User: The target is the cyclophilin TM1367-like domain-containing protein of Candidatus Prometheoarchaeum syntrophicum: MSQTSFEISFSFIGTGKTVKGEIQRNNCPQTFEAIRDKIREKGFYTVRSRGNIGSTRTYWMILIGLRKGGEKDEYKKYKTGDIVYCPRQDALFLIIDNPKIQYPAYFIGKVTEGLELLSSLQNGVMCKIELKDIT

The starting binder is a 79-residue minibinder: QELTAATEEEYAALLRQRFGVRIYDVDRAGDEAQFLIRFPRERDARRLVRRARREFGRDNVSLFPYRGRFYVVVFLRLA

The two are predicted to dock like this:
Amino acid sequence: MSQTSFEISFSFIGTGKTVKGEIQRNNCPQTFEAIRDKIREKGFYTVRSRGNIGSTRTYWMILIGLRKGGEKDEYKKYKTGDIVYCPRQDALFLIIDNPKIQYPAYFIGKVTEGLELLSSLQNGVMCKIELKDIT
Amino acid sequence: QELTAATEEEYAALLRQRFGVRIYDVDRAGDEAQFLIRFPRERDARRLVRRARREFGRDNVSLFPYRGRFYVVVFLRLA
Repeated sequence: MSQTSFEISFSFIGTGKTVKGEIQRNNCPQTFEAIRDKIREKGFYTVRSRGNIGSTRTYWMILIGLRKGGEKDEYKKYKTGDIVYCPRQDALFLIIDNPKIQYPAYFIGKVTEGLELLSSLQNGVMCKIELKDIT
Repeated sequence: QELTAATEEEYAALLRQRFGVRIYDVDRAGDEAQFLIRFPRERDARRLVRRARREFGRDNVSLFPYRGRFYVVVFLRLA
């Protein structure tokens, strides 16, 4: 029986802010495995992050650099708290509200804690990504 | 501060020679490389952070603890 989800944390270095989420296998199994495996190499993975352009924060990008292609079902009706992967930008998007995402993206999970912290982050902040509560 | 983009290997040599550090890991994401340097003591990591930020910019260098060690991460744009 394969793992169907894992808990992930995004710790924004130097800010004391941590956002937690759940990454799910169902829709994007190759992306799911790529994320899990990349973090498992050292127990963490560090990346840059930034928000959308504009005066209102609608998403936060984690520049994860997976180098994966698209999956089966493109996702277009983004909901608050969704985590989606965009292959063209090679980034995870943590959805806040009514985003304008330029390229196709694929649903991979949901933010479970700390979504409200994203609005106060500064562009370019580094993010440490870890697996939470892994077997 | 004026920084000319360089190759991954040129940056590695710079870090080793200028800062006297051993590189723990290197990873590439798009047009950047991230260099990870590990220290047993926080004060040595903090000293590197101060020096590296002066040369590479504040936003490109960070410090975090992990499992009893102190990690400095440096992001540098590749040529």

Where do they meet?

Expert: The binder's sheet lies against the target's Lys42 to Arg48 stretch and nearby Ile13, Met126, Lys128 and Glu130. All structures and binding effects here are computed, not measured. Each binder mutant is compared with the reference, the best design so far.

User: Do leucine in place of Asn60 and glutamine in place of Phe75 undermine the reference?

Expert: Yes, severely, the predictions say, leaving no reliable pose. Leucine cannot make Asn60's hydrogen bond to target Arg48, and polar glutamine probably suits Phe75's seat on target Val47, Arg48 and Met126 poorly.

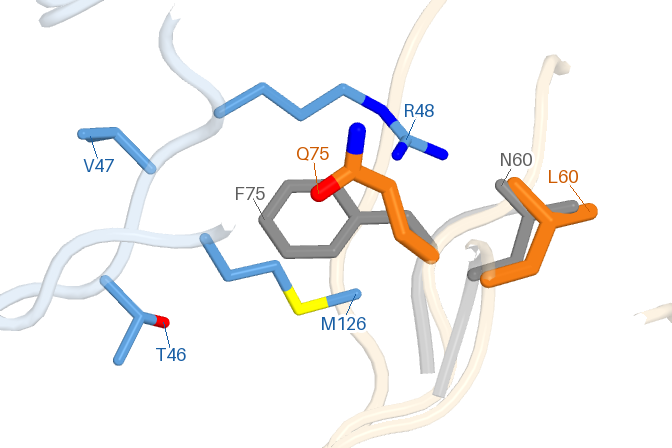
Mutations at 60 and 75, overlaid on the reference pose near target Val47, Arg48 and Met126, with old side chains gray, new ones orange and target residues blue. These views use one predicted model apiece and draw its polar contacts as dashes; the text counts only contacts that most of the models share.

User: Rate phenylalanine in place of Asp27 with glutamate in place of Tyr66: helps, hurts or neutral?

Expert: Hurts badly in the model, with no dependable placement. Asp27's salt bridge to target Lys38 goes. Tyr66 rests on target Gly43, Phe44 and Glu130, and the last might repel a glutamate.

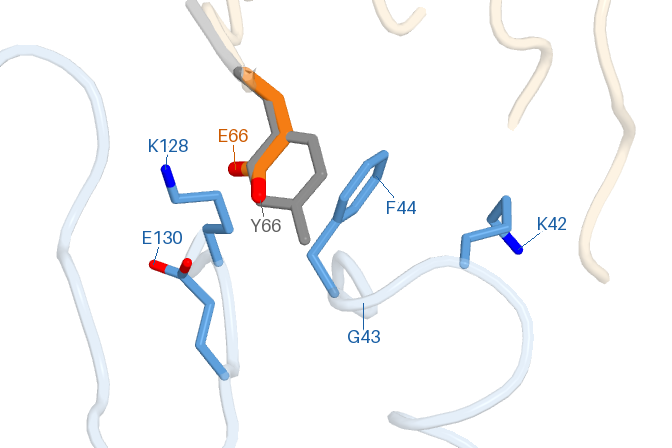
Glutamate at 66, overlaid on the reference pose near target Phe44 and Glu130.

User: With phenylalanine in place of Leu36, aspartate in place of Tyr71 and isoleucine in place of Phe75, is predicted binding weaker or stronger?

Expert: Much weaker, most likely; no convincing complex emerges. Leu36 and Tyr71 both contact target Phe44, a poor partner for charged aspartate, but any of the three could be responsible.

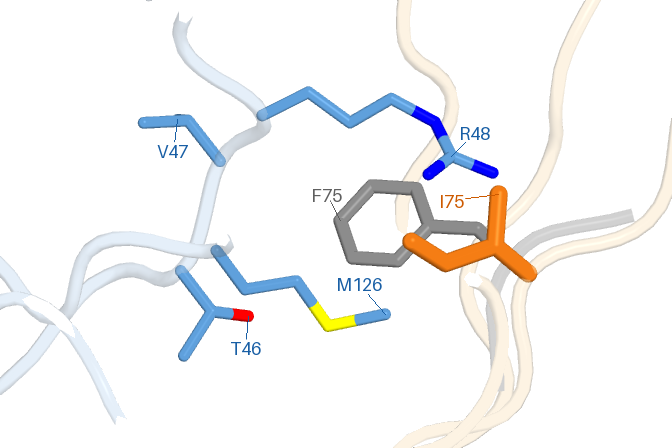
Isoleucine at 75, overlaid on the reference pose near target Val47 and Met126.

User: Is computed binding diminished with serine in place of Ala6 and phenylalanine in place of Tyr66?

Expert: No, predicted binding is enhanced, and this becomes the reference. Position 6 makes no lasting contact. Phe66 keeps target Gly43 and Phe44 but leaves Glu130, while binder Tyr24 gains target Lys42. The ring apparently suffices without its hydroxyl, though neither mutation is isolated.

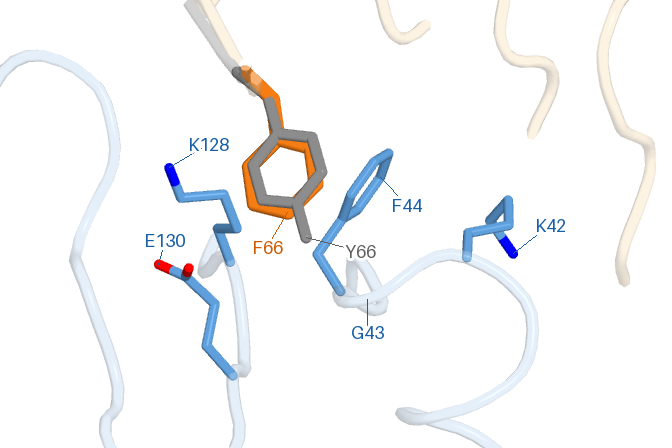
Phenylalanine at 66 near target Gly43, Phe44 and Glu130.

User: With aspartate in place of Glu32 and tryptophan in place of Leu36, is it expected to hold on as well?

Expert: No, it is predicted to hold far less well, without a settled pose. Shorter aspartate may miss Glu32's salt bridge to target Arg48, and tryptophan may crowd target Lys42 and Phe44.

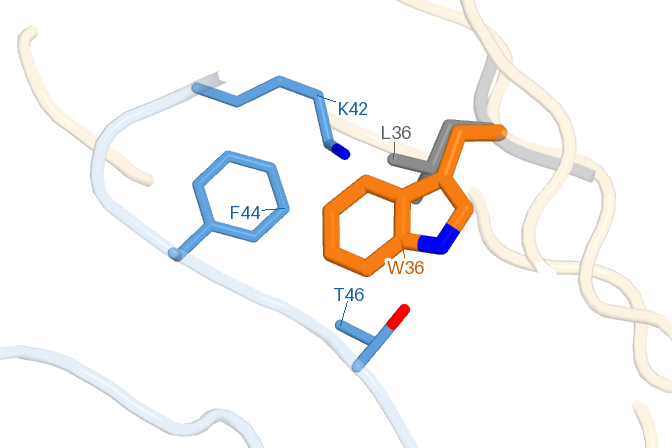
Tryptophan at 36, overlaid on the reference pose near target Lys42 and Phe44.

User: Are isoleucine in place of Ala29 and arginine in place of Asp59 predicted to strengthen binding?

Expert: Yes, they appear to, and both carry forward. Ala29 only grazes the target, whereas larger Ile29 reaches target Tyr45, which binder Asp27 releases. Arg59 keeps the backbone hydrogen bond to target Arg48 and adds a bond to target Asn123's backbone. Binder Phe66 also picks up target Glu130. Longer reach plausibly helps at either position.

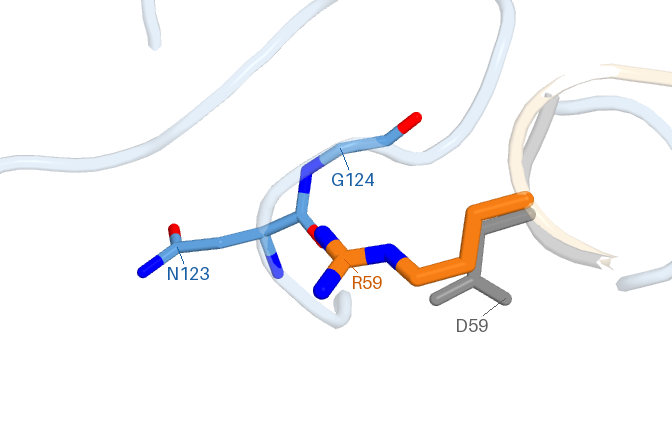
Arginine at 59 near target Asn123 and Gly124.

User: Do glycine in place of Gln34 and valine in place of Tyr71 undermine the reference?

Expert: Yes, heavily; the prediction finds no trustworthy pose. Glycine forfeits Gln34's hydrogen bonds to target Thr46 and may loosen the strand, while valine offers target Phe44 less surface.

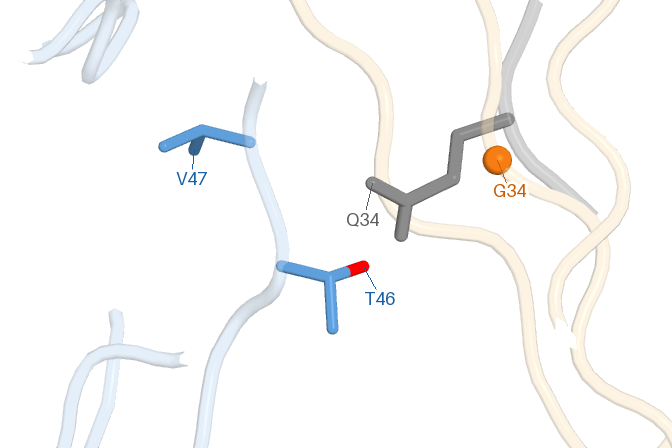
Glycine at 34 near target Thr46 and Val47.

User: How do serine in place of Asp27, histidine in place of Gln34 and lysine in place of Leu63 rate?

Expert: They help, by prediction, giving a new reference. The salt bridge to target Lys38 and hydrogen bonds to target Thr46 disappear, so neither seems essential. Position 63 still just brushes target Ile13. Binder Ile29 shifts from target Tyr45 to Gly65, Phe75 gains target Thr46, and Ser62 leaves target Met126. These contacts don't clearly explain the gain.

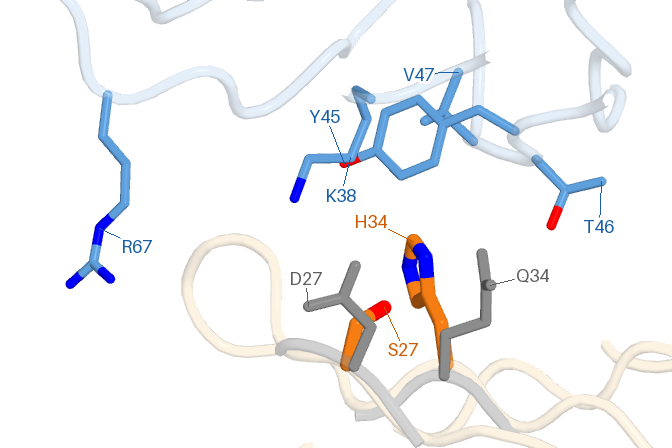
Serine at 27 and histidine at 34 near target Lys38, Tyr45 and Thr46.

User: Is modelled binding weaker or stronger with glutamate in place of Ser27 and leucine in place of Phe56?

Expert: Weaker, most likely. Glu27 restores the bridge to target Lys38 and binder His34 bonds to target Thr46, but Ile29 swings back to target Tyr45 and Phe75 loses Thr46. Position 56 lacks steady target contact, so leucine might act through the fold.

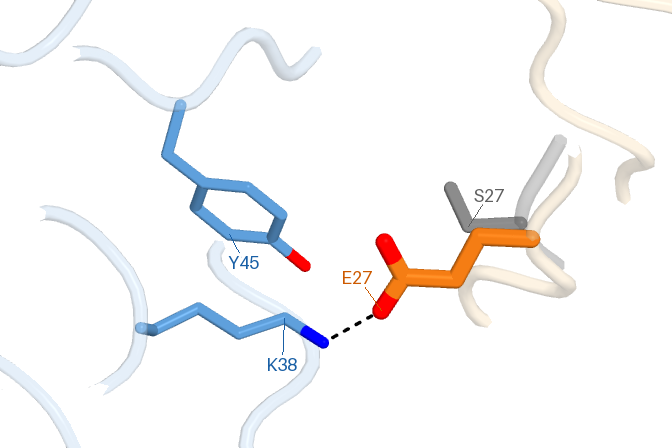
Glutamate at 27 near target Lys38 and Tyr45.

User: Do methionine in place of Val61 and glutamine in place of Phe64 diminish predicted binding?

Expert: Yes, greatly in the model, which cannot place the binder reliably. Val61 only skims target Met126, but Phe64 nestles among target Ile13, Phe44, Thr46 and Lys128, making that ring the likelier loss.

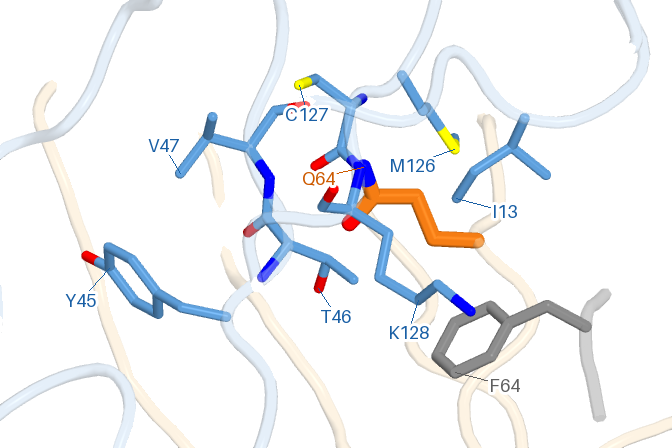
Glutamine at 64, overlaid on the reference pose near target Ile13, Thr46 and Lys128.

User: Is it expected to hold as well with glutamate in place of Ser27, leucine in place of Val49 and valine in place of Ala79?

Expert: Yes, about as well, computationally; the reference stays. Glu27 engages target Lys38 and Tyr45, and binder Arg28's backbone bonds to target Arg67, without evident benefit. Positions 49 and 79 make no lasting contact. Glu27 alone therefore may not explain the earlier decline.

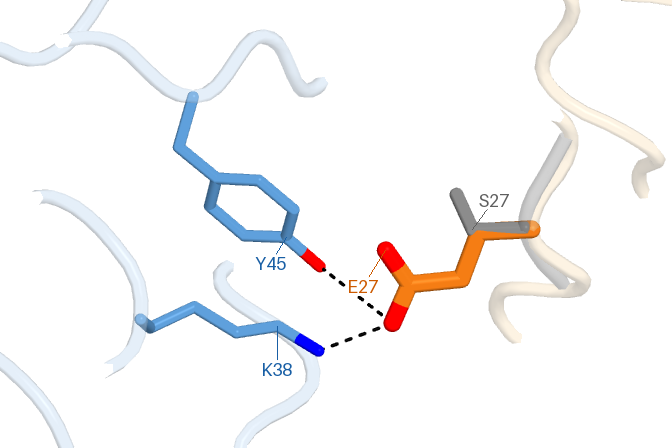
Glutamate at 27 beside target Lys38 and Tyr45.

User: Is the mutant with leucine in place of Asp25 and aspartate in place of Ile29 predicted to bind more strongly?

Expert: No, apparently far more weakly, with no credible pose. Leucine removes a salt bridge to target Lys42, and aspartate brings charge where Ile29 touches nonpolar target Val47 and Gly65.

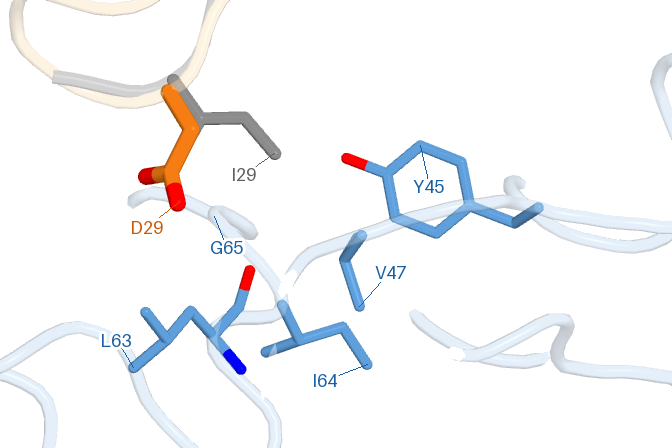
Aspartate at 29, overlaid on the reference pose near target Val47 and Gly65.

User: Do glutamate in place of Tyr24 and isoleucine in place of Tyr71 undermine the reference?

Expert: Yes, sharply; the modelled placement becomes unreliable. Tyr24 leans on target Lys42 and Tyr71 on target Phe44. Possibly neither an opposite charge nor a branched hydrocarbon replaces those flat rings.

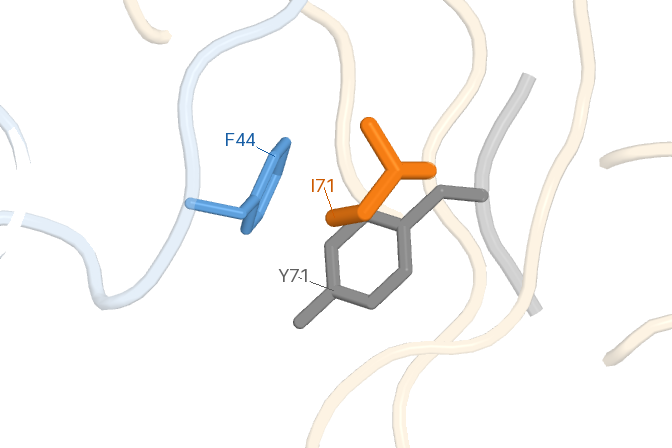
Isoleucine at 71 near target Phe44.

User: Rate asparagine in place of Gln1, glutamine in place of Glu9 and valine in place of Ala79.

Expert: Neutral, as predicted binding goes, so none is kept. These positions have no steady target contact before or after.

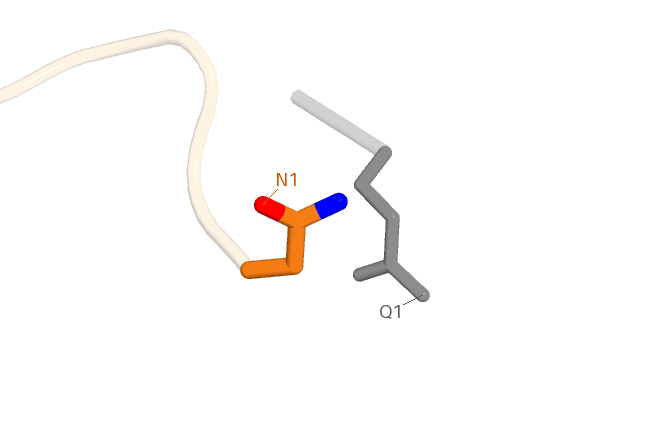
Asparagine at 1, with the reference overlaid on the new pose and no target residue nearby.

User: Would valine in place of Ile29 and asparagine in place of Phe75 make predicted binding weaker or stronger?

Expert: Far weaker, most likely. Val29 scarcely reaches the target, and Asn75 retains target Met126 but loses Thr46, Val47 and Arg48. New hydrogen bonds from binder His34 to target Thr46 apparently cannot repay the lost packing.

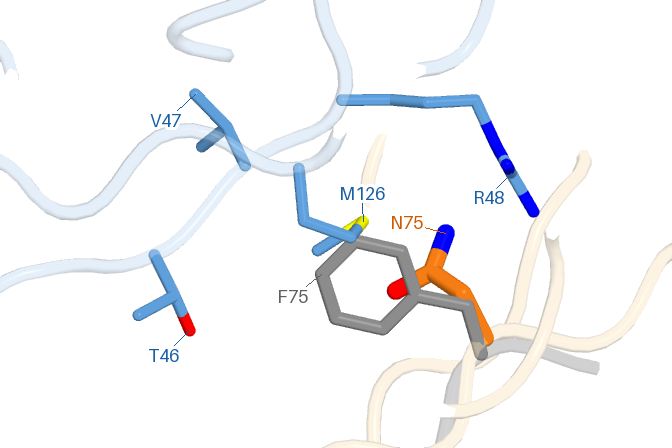
Asparagine at 75 near target Thr46, Val47, Arg48 and Met126.

User: Is computed binding diminished by glutamate in place of Asp31 and alanine in place of Glu55?

Expert: No, predicted binding is about the same, and the reference stands. Neither position steadily touches the target in either design.

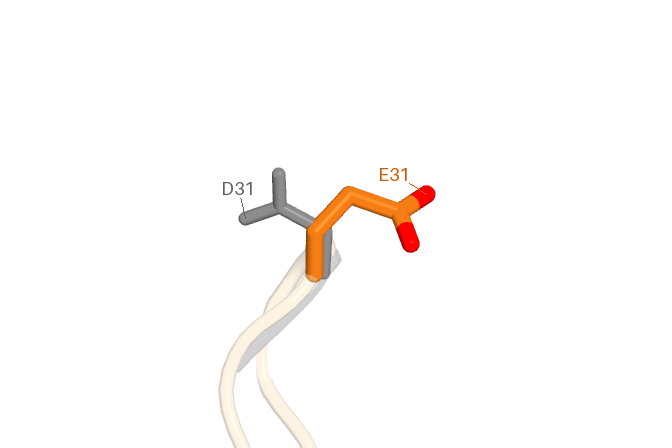
Glutamate at 31, with no target residue nearby.

User: With phenylalanine in place of Ile29 and leucine in place of His34, is it still expected to hold as well?

Expert: Far less well, the model suggests, with no clear pose. Phenylalanine may be too bulky against target Val47 and Gly65, and leucine lacks His34's polar groups beside target Thr46.

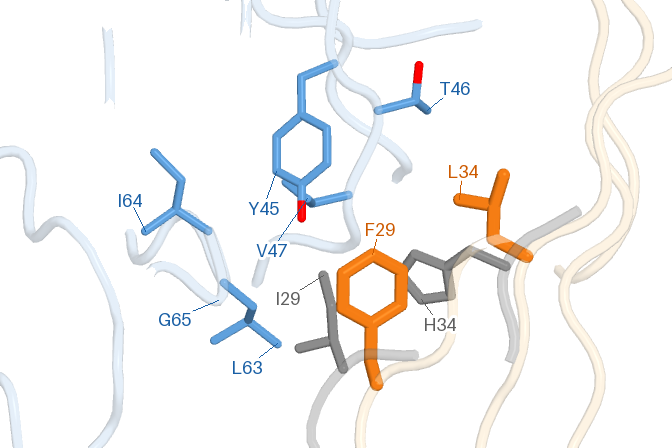
Phenylalanine at 29 and leucine at 34 near target Thr46, Val47 and Gly65.

User: Do arginine in place of Lys63, glycine in place of Pro65 and lysine in place of Tyr71 strengthen predicted binding?

Expert: No, it appears much weaker, and the pose is uncertain. Positions 63 and 65 hardly contact the target, so suspicion falls on losing the ring against target Phe44, though glycine could also loosen the backbone.

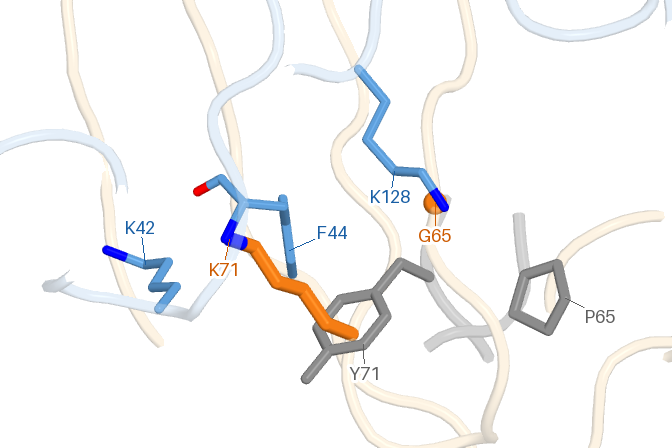
Glycine at 65 and lysine at 71, overlaid on the reference pose near target Phe44 and Lys128.

User: Do serine in place of Glu32, leucine in place of Tyr71 and leucine in place of Phe75 undermine the reference?

Expert: Yes, drastically by prediction, with no firm placement. Serine drops the salt bridge to target Arg48, and the leucines, although hydrophobic, probably cover less of target Phe44, Val47 and Met126.

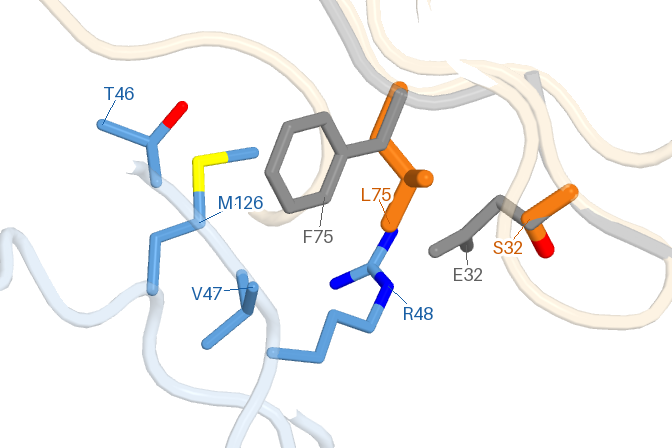
Serine at 32 and leucine at 75, overlaid on the reference pose near target Arg48 and Met126.

User: Which design comes out best?

Expert: The one carrying Ser6, Ser27, Ile29, His34, Arg59, Lys63 and Phe66, predicted to bind far better than the start, with a confidently modelled interface: QELTASTEEEYAALLRQRFGVRIYDVSRIGDEAHFLIRFPRERDARRLVRRARREFGRRNVSKFPFRGRFYVVVFLRLA

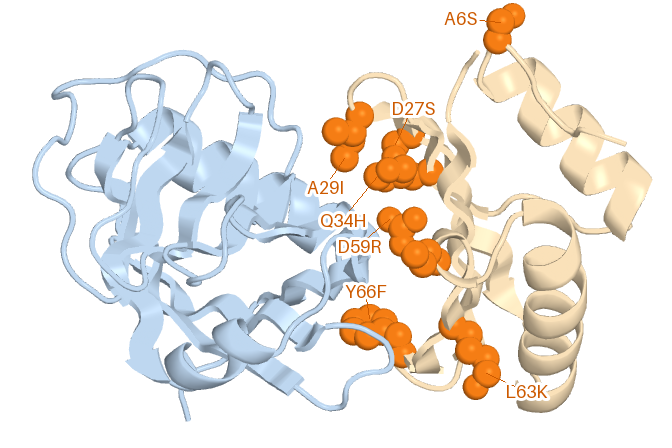
The final complex, target pale blue and binder pale orange, with changed side chains as orange spheres.

User: What does this target want from a binder?

Expert: The predictions favor aromatic rings at binder positions 64, 66 and 71 around target Phe44, and at 75 over target Val47 and Met126. Medium hydrophobic side chains suit 29, against target Val47 and Gly65, and 36, against target Lys42 and Phe44. Around these, binder Tyr24 and Asp25 meet target Lys42, while Glu32, Asn60 and the backbone of Arg59 hold target Arg48.

They disfavor replacing those rings with polar or aliphatic side chains, enlarging 36, shrinking, enlarging or charging Ile29, and altering the acids at 25 and 32. Extra polar contacts from 27 or 34 bring no evident gain. Since every mutant combines mutations, each single-position preference remains an inference.